Nanobody substitutions against the flagellar protein FliT, and what each does at the modelled interface

The target is the flagellar protein FliT from a Gammaproteobacteria bacterium, and the binder is a nanobody, with both chains numbered sequentially from the first residue shown.

Target, FliT: MSYSEPLWSKVIMMTDKMLDHARQEHWPDVTVIESQRQVLIKQCFDSSTALSALATVRDNIMQVMRVDKEISQLCEKKRASIAIDLNGQRHSRKACQSYQQCG
Starting nanobody, the first template: DVQLQESGGGLVQAGGSLRLSCAASGSILSIGIVGWWRQAPGKEREFVARISKSRYTILADSVKGRFTISIDSAENTLALQMNRLKPEDTAVYYCFAFNGESYWGQGTQVTVSS

A model of the two together, with the target as the first chain:
């Protein structure tokens, strides 16, 4: 738990920044941070070799997933609004693997 | 820079409760991550609890069900409610903050007697 905490803390801080940008509809910033976060998450997994770190990894990943779900819901709401404005015909798309589609 | 000050430590009997508070030099809500660590004599500092800006919490397995971490917006403080205290909880408790850099308080002693 203790050894990887600064790296996980950085991932969580970046995830919270993504949510702040999503709430402000700054979707390009969400995309940039998500790309940078992916690198750090991989580093967290590569550096988590001790069994004692398993609970920490679980809890941190669950937190990231819960926040990302909120971001995805905001993205979907924005895309639905754009579709109504442009042609009134667009419906749900699969959740963004890249938040670029929200912008 | 973030400056952190703990309060609320003391001596308590096993089974009892204690509430720790941590004040920051700025808004506690503007810090990305805040939490609690503890250090018993002769041991390494260990994680206790964390809350992030999004208000999600993580607690160490050893304190789950007994401790609660929260932010008091009205008091602008981080709190740690400690229930059903055990002698094993005896330690210096440190407030911790992370905003890209790590910051530590001075610590407050919690002593749980049998």

All the structures here are computer models, and the effects on binding are likewise judged in silico, from how a model rates each interface, not from any measurement.

The first variant is Ile33Ala, in CDR1 of the nanobody. It is predicted to bind about as tightly as the starting template, so the template stays as it is. In the template, Ile33 rests against Ser9 and Ile12 of the target. Alanine is too short to keep any steady contact there. The loss costs little in the prediction, which suggests that this small hydrophobic contact is not carrying much of the interface by itself.

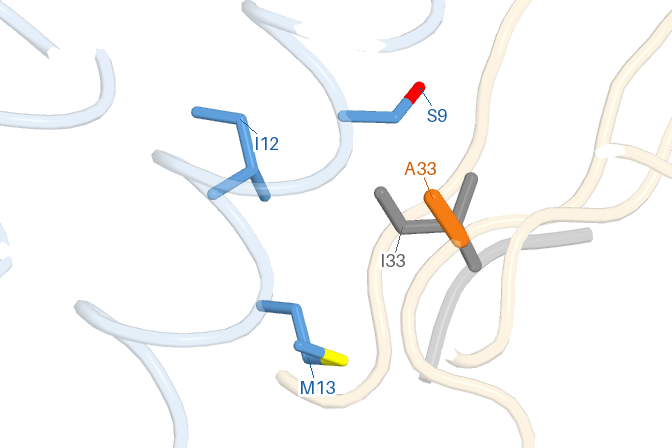
Close-up of Ile33Ala with the target's Ser9, Ile12 and Met13; the old side chain is gray, the new one orange and the target's residues blue. In every panel, a dashed line is a polar contact in that particular model; a bond that most other predictions lack is treated as absent in the text.

The next variant is Ser52Asp, in CDR2. It is expected to reduce affinity, and the template is kept. Ser52 hydrogen-bonds to Gln63 of the target. With aspartate in its place, the model no longer settles on a docking it can trust, so there are no reliable new contacts to read. A likely reason is charge: the neighbouring binder residues Lys53 and Ser54 sit at the target's Asp16, and a second negative charge brought close to that aspartate should be unwelcome.

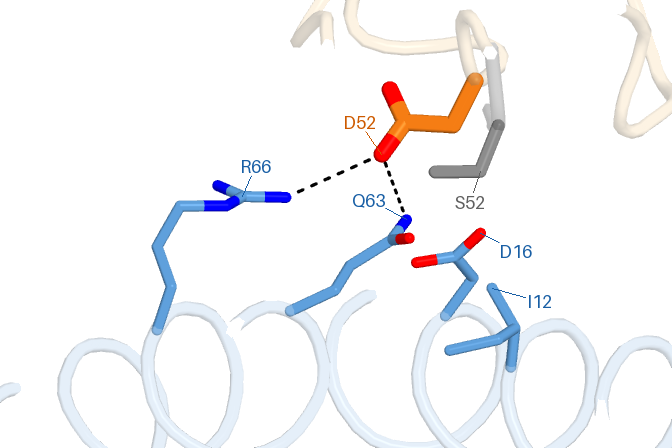
Close-up of Ser52Asp with the target's Ile12, Asp16, Gln63 and Arg66.

Gly100Val moves to CDR3. The modelled interface deteriorates, and the substitution is not carried forward. Gly100 makes only a glancing contact with Met13 of the target, so there is little for the change to break directly. Even so, the valine variant has no dependable predicted placement on FliT. The contacts do not explain why.

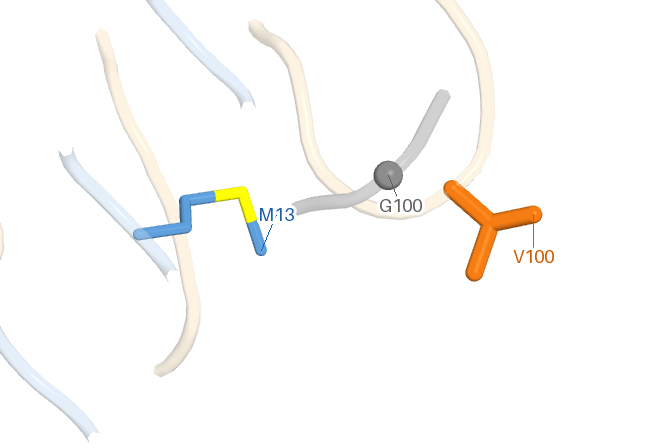
Close-up of Gly100Val with the target's Met13.

Ser52Gly returns to the CDR2 position where aspartate was tried. This variant is predicted to bind far more weakly than the template, which again stays unchanged. Glycine has no side chain to replace the serine hydroxyl, so the hydrogen bond to the target's Gln63 has nothing to form it, and the model loses its confidence in the docking. Taken with the aspartate result, this suggests that the position needs a side chain that is polar but not negatively charged.

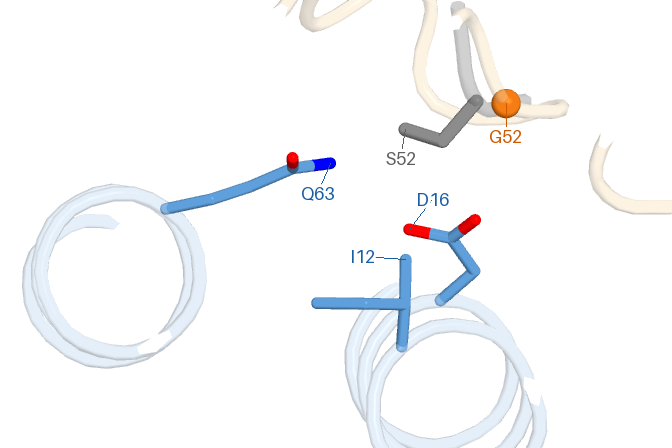
Close-up of Ser52Gly with the target's Ile12, Asp16 and Gln63.

Tyr56Thr is also in CDR2. It is expected to reduce affinity by a large margin, and the template stands. Tyr56 lies against three target residues: Gln63, Arg66 and Val67. Threonine keeps a hydroxyl but gives up the aromatic ring, and the variant has no trustworthy pose. The probable cause is lost contact area, because threonine is too small to cover the same three residues.

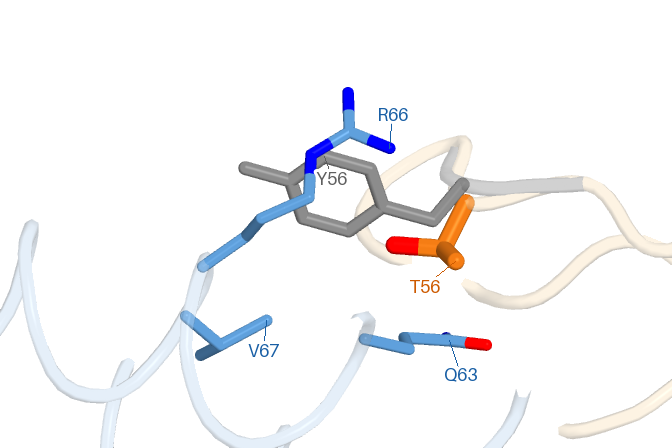
Close-up of Tyr56Thr, with the variant laid onto the earlier design's pose, and the target's Gln63, Arg66 and Val67.

Phe98Val is in CDR3. Here too the modelled interface deteriorates badly, and phenylalanine is retained. Phe98 sits against Ser9, Lys10 and Met13 of the target. Valine is still hydrophobic, yet the model cannot place the variant with any confidence. Hydrophobic character alone therefore does not seem to be enough, and the size and aromatic ring of phenylalanine probably matter.

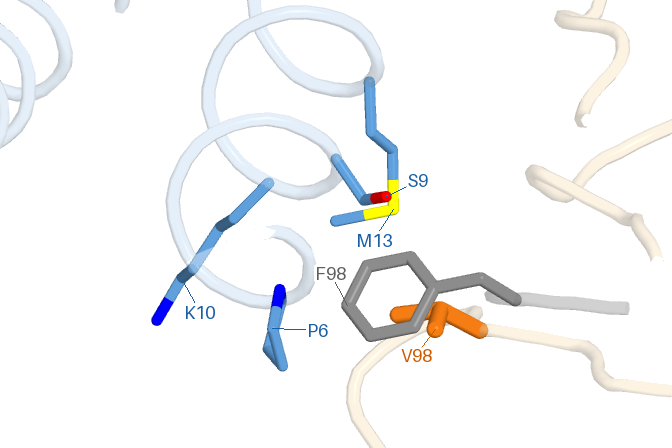
Close-up of Phe98Val with the target's Pro6, Ser9, Lys10 and Met13.

Arg50Gly, at the start of CDR2, is predicted to bind much more weakly than the template, and it is dropped. Arg50 does several jobs in the template: it forms a salt bridge with the target's Glu5 and hydrogen bonds to Asn60 and Gln63. Glycine can do none of this with a side chain, and no reliable docking remains. Losing a positive charge opposite Glu5, along with two polar contacts, is a reasonable explanation.

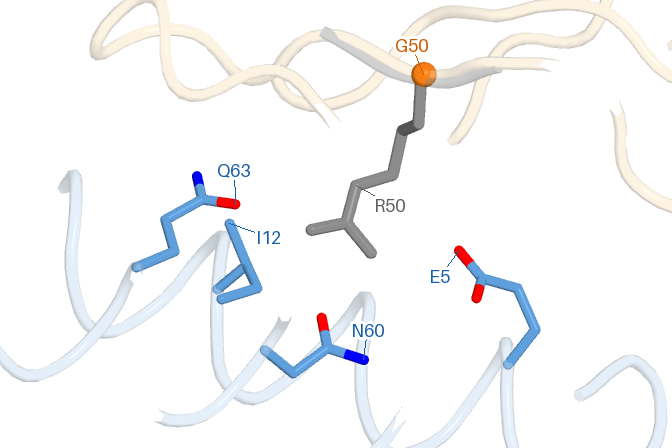
Close-up of Arg50Gly, with the variant laid onto the earlier design's pose, and the target's Glu5, Ile12, Asn60 and Gln63.

Phe96Gln is in CDR3, two residues before Phe98. It is expected to enhance affinity, so it becomes part of the template from here on. Unlike Phe98, Phe96 has no steady contact with the target, and glutamine has none in this model either. The contacts therefore do not account for the gain. What can be said is that a large aromatic side chain is not needed at this position.

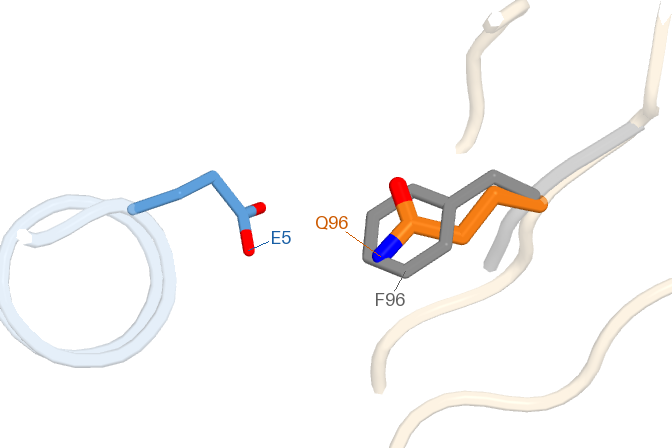
Close-up of Phe96Gln with the target's Glu5.

Ile58Thr, near the end of CDR2, is tested on the template that carries Gln96. It is predicted to bind more tightly, and it is carried forward too. Ile58 rests on the target's Asp59, while Thr58 hydrogen-bonds to Gln63 instead. The whole pose shifts as well. Phe47 now sits on Glu5, Lys53 forms a salt bridge with Asp20, and the backbone of Thr57 hydrogen-bonds to Gln63. In exchange, Arg50 loses its hydrogen bond to Gln63, and Ser52 loses those to Asp16 and Gln63. A polar side chain probably suits this polar stretch of the target better than isoleucine does, though the shift in pose makes it hard to say how much of the gain is local.

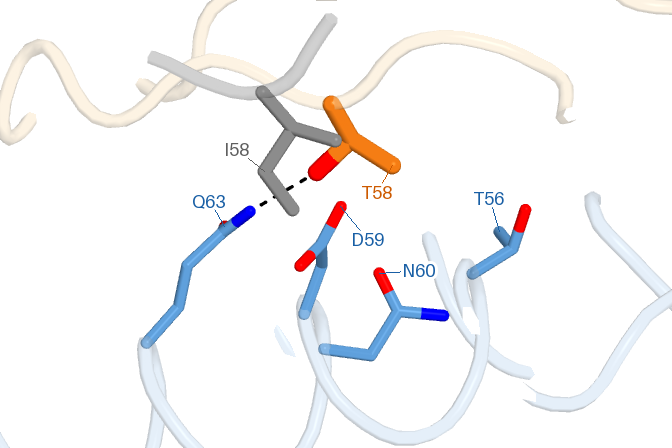
Close-up of Ile58Thr with the target's Thr56, Asp59, Asn60 and Gln63.

Asn99Arg, in CDR3, is made on the template that now holds Gln96 and Thr58. The modelled interface becomes far worse, and asparagine stays. Asn99 only brushes Met13 of the target, and the arginine variant has no docking the model trusts. Arginine is both longer and positively charged, and a side chain like that is likely to be a poor match beside a nonpolar methionine.

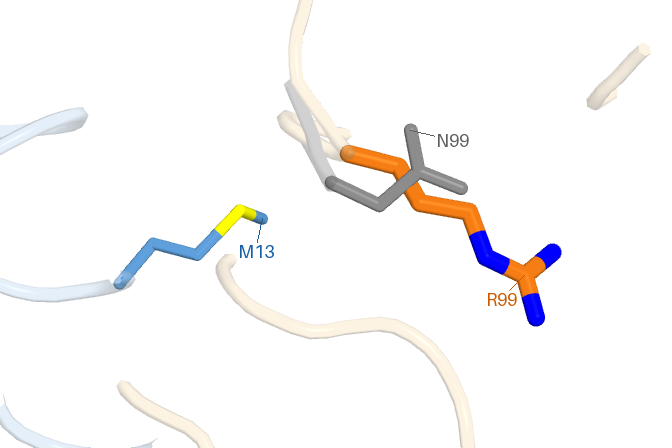
Close-up of Asn99Arg with the target's Met13.

Tyr56Thr is then tried again, this time on the improved template. It is once more expected to reduce affinity greatly, and tyrosine is kept. The model does give a readable pose here. Tyr56 covers the target's Gln63, Arg66 and Val67, whereas Thr56 reaches only Gln63. The neighbouring Thr57 also loses its backbone hydrogen bond to Gln63. This supports the earlier inference that the small side chain cannot span the patch that the aromatic ring covers.

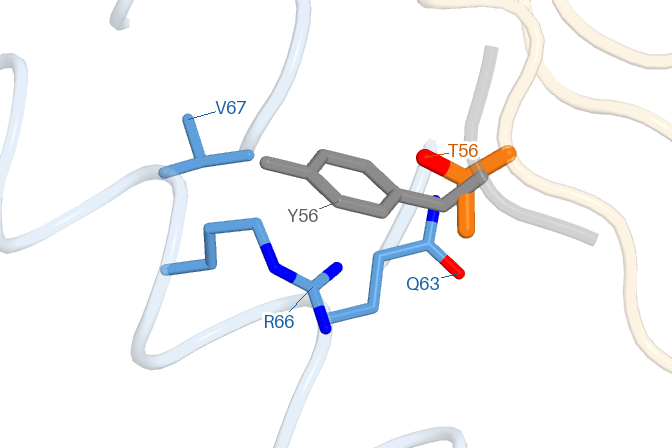
Close-up of Tyr56Thr on the updated template, with the target's Gln63, Arg66 and Val67.

Asn99Gln is a milder change at the CDR3 position where arginine was tried. It is still predicted to bind more weakly than the template, though the drop is smaller than with arginine, and it is not kept. The contact with Met13 is equally slight before and after, so the contacts do not explain the result. Glutamine is neutral but longer than asparagine, so extra length may be part of the problem at this position, with charge perhaps adding to it in the arginine variant.

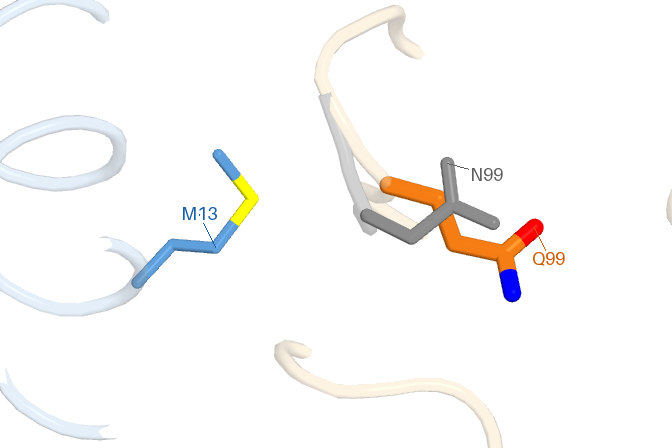
Close-up of Asn99Gln with the target's Met13.

Arg50Ser puts a small polar residue where glycine was tested before. The variant is predicted to bind far more weakly, and arginine remains in the template. In the current pose, Arg50 has its salt bridge with the target's Glu5 and a hydrogen bond to Asn60. Serine is polar but short and uncharged, and the model finds no placement it can rely on. As with glycine, the likely loss is the reach and positive charge of arginine.

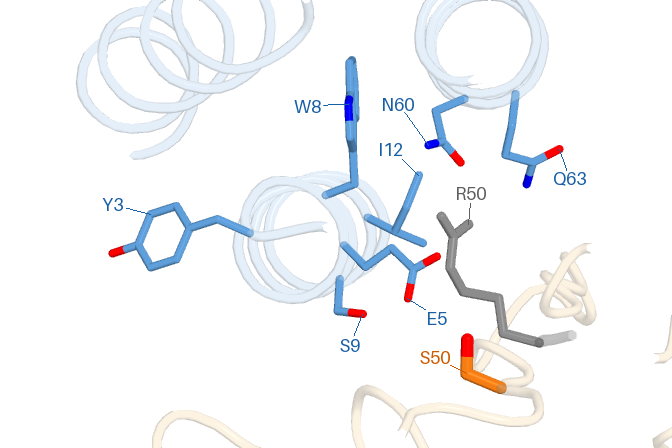
Close-up of Arg50Ser with the target's Tyr3, Glu5, Trp8, Ser9, Ile12, Asn60 and Gln63.

Ser52Thr goes back to CDR2, at the position where aspartate and glycine were tried. The modelled interface improves, and Thr52 joins the template. In the shifted pose, Ser52 makes only marginal contact with the target's Ile12, Asp16 and Gln63. Thr52 hydrogen-bonds to Asp16 and sits against it. The pose moves again: Trp37 of the binder gains contact with Tyr3 and Thr56 of the target, and the binder's Glu44 comes to rest on the target's own Ser52. Some contacts are given up, namely Phe47 on Glu5, the salt bridge between Arg50 and Glu5, and the packing of Lys53 on Asp16. Threonine keeps the hydroxyl of serine and adds a little bulk without adding charge, which fits a place beside an aspartate.

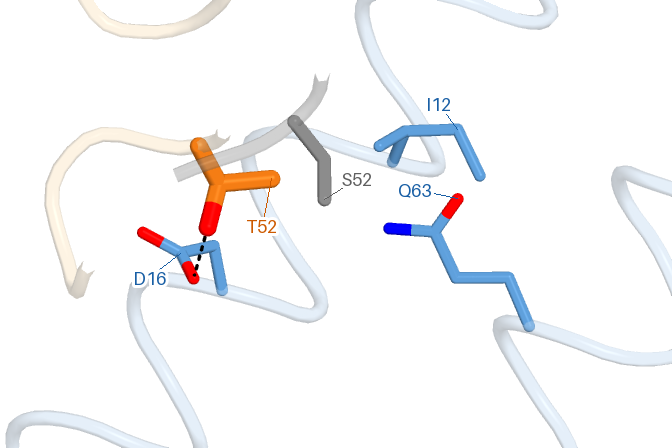
Close-up of Ser52Thr with the target's Ile12, Asp16 and Gln63.

Thr57Lys lies in CDR2 between Tyr56 and Thr58, and is made on the template with Thr52, Thr58 and Gln96. It is expected to reduce affinity by a wide margin, so threonine stays. Neither Thr57 nor Lys57 has a steady contact with the target in these models. The one recorded loss is elsewhere, where the backbone of Phe47 no longer hydrogen-bonds to the target's Thr56. That seems too little to explain so large a drop, and the cause remains open.

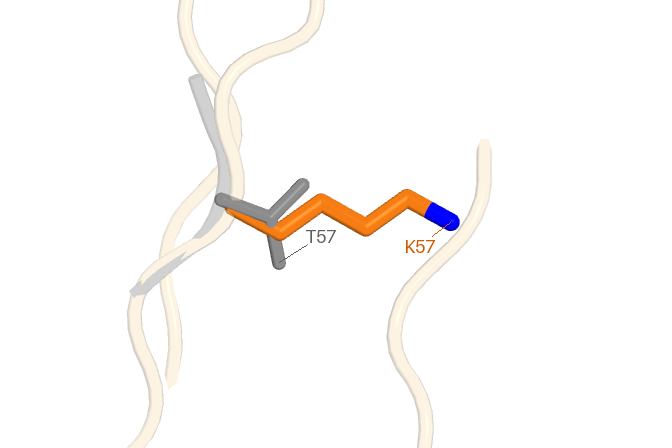
Close-up of Thr57Lys, with the old binder laid onto the new pose and no target residue close enough to be drawn.

Gly100Gln revisits the CDR3 glycine that was changed to valine earlier. This time the prediction is essentially level with the template, which is left alone. Gly100 only grazes the target's Met13, and Gln100 has no steady contact at all. Since glutamine is larger than valine, bulk alone cannot explain why valine did worse, although the two were tested on different templates.

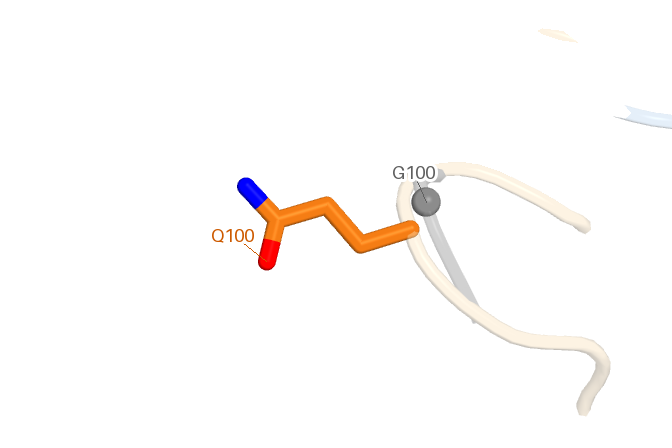
Close-up of Gly100Gln, with no target residue close enough to be drawn.

Glu101Arg, the next residue along in CDR3, reverses a charge. Predicted binding is practically unchanged, and the template keeps its glutamate. Neither side chain has a steady contact with the target, which agrees with the flat result: a change of charge that faces no partner on FliT would be expected to matter little.

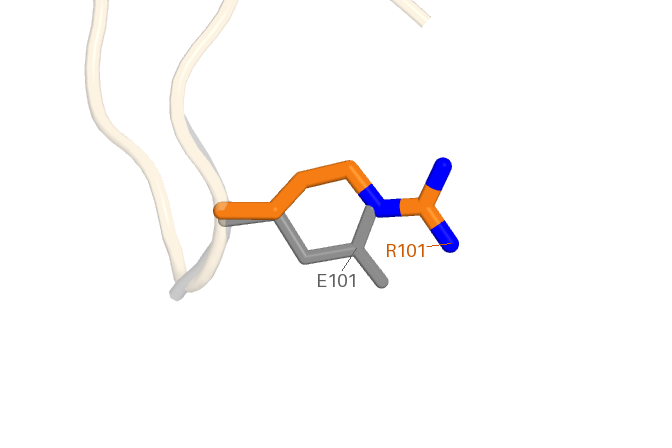
Close-up of Glu101Arg, with no target residue close enough to be drawn.

The overall best design is therefore the template carrying Ser52Thr, Ile58Thr and Phe96Gln, and it is predicted to bind far more tightly than the starting nanobody.

Final nanobody: DVQLQESGGGLVQAGGSLRLSCAASGSILSIGIVGWWRQAPGKEREFVARITKSRYTTLADSVKGRFTISIDSAENTLALQMNRLKPEDTAVYYCQAFNGESYWGQGTQVTVSS

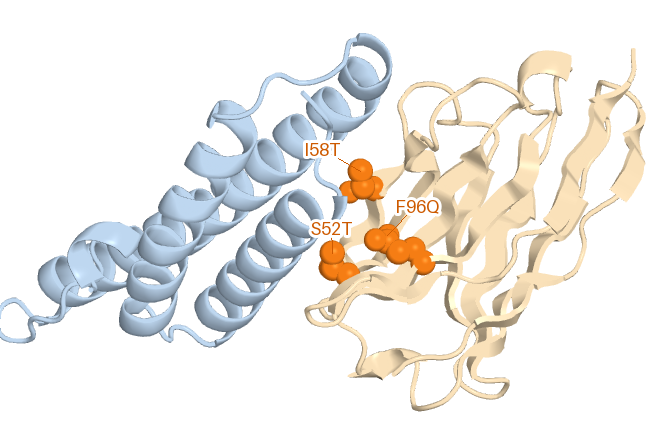
The whole final complex, with the target in pale blue, the binder in pale orange and the side chains that differ from the start shown as orange spheres.

In the final model, the predictions favor a binder that pairs two aromatic anchors with a polar CDR2. Tyr56 covers Gln63 and Val67 of the target, and Phe98 covers Ser9, Lys10 and Met13. Threonine fails at position 56 on two templates and valine fails at 98, so both places appear to need a large aromatic side chain.

Position 50 favors arginine over glycine or serine. Its salt bridge with Glu5 is gone from the final model, where it hydrogen-bonds to Asn60 and Gln63 and rests on Ile12, so its length and polarity may matter as much as its charge. Both replacements were tested before that shift, however.

Position 52 favors a small side chain with a hydroxyl, and threonine over serine. Glycine and aspartate are best avoided there, the latter probably because Asp16 is close. At position 58, threonine is preferred to isoleucine and hydrogen-bonds to Gln63. At position 96, glutamine is preferred to phenylalanine. In the final model it hydrogen-bonds to Glu5 and Ser9, but those bonds were absent when the substitution was first modelled, so they cannot be given firm credit for that gain.

Around these positions, the predictions advise against longer side chains at Asn99 and against lysine at position 57, even though neither residue has a substantial contact of its own. Ile33, Gly100 and Glu101 look more forgiving, since alanine, glutamine and arginine respectively leave the prediction about level, but valine at position 100 is a poor choice on the starting template. Above all, FliT's acidic residues Glu5 and Asp16 favor polar or positively charged partners, and new negative charge beside Asp16 is the clearest thing to avoid.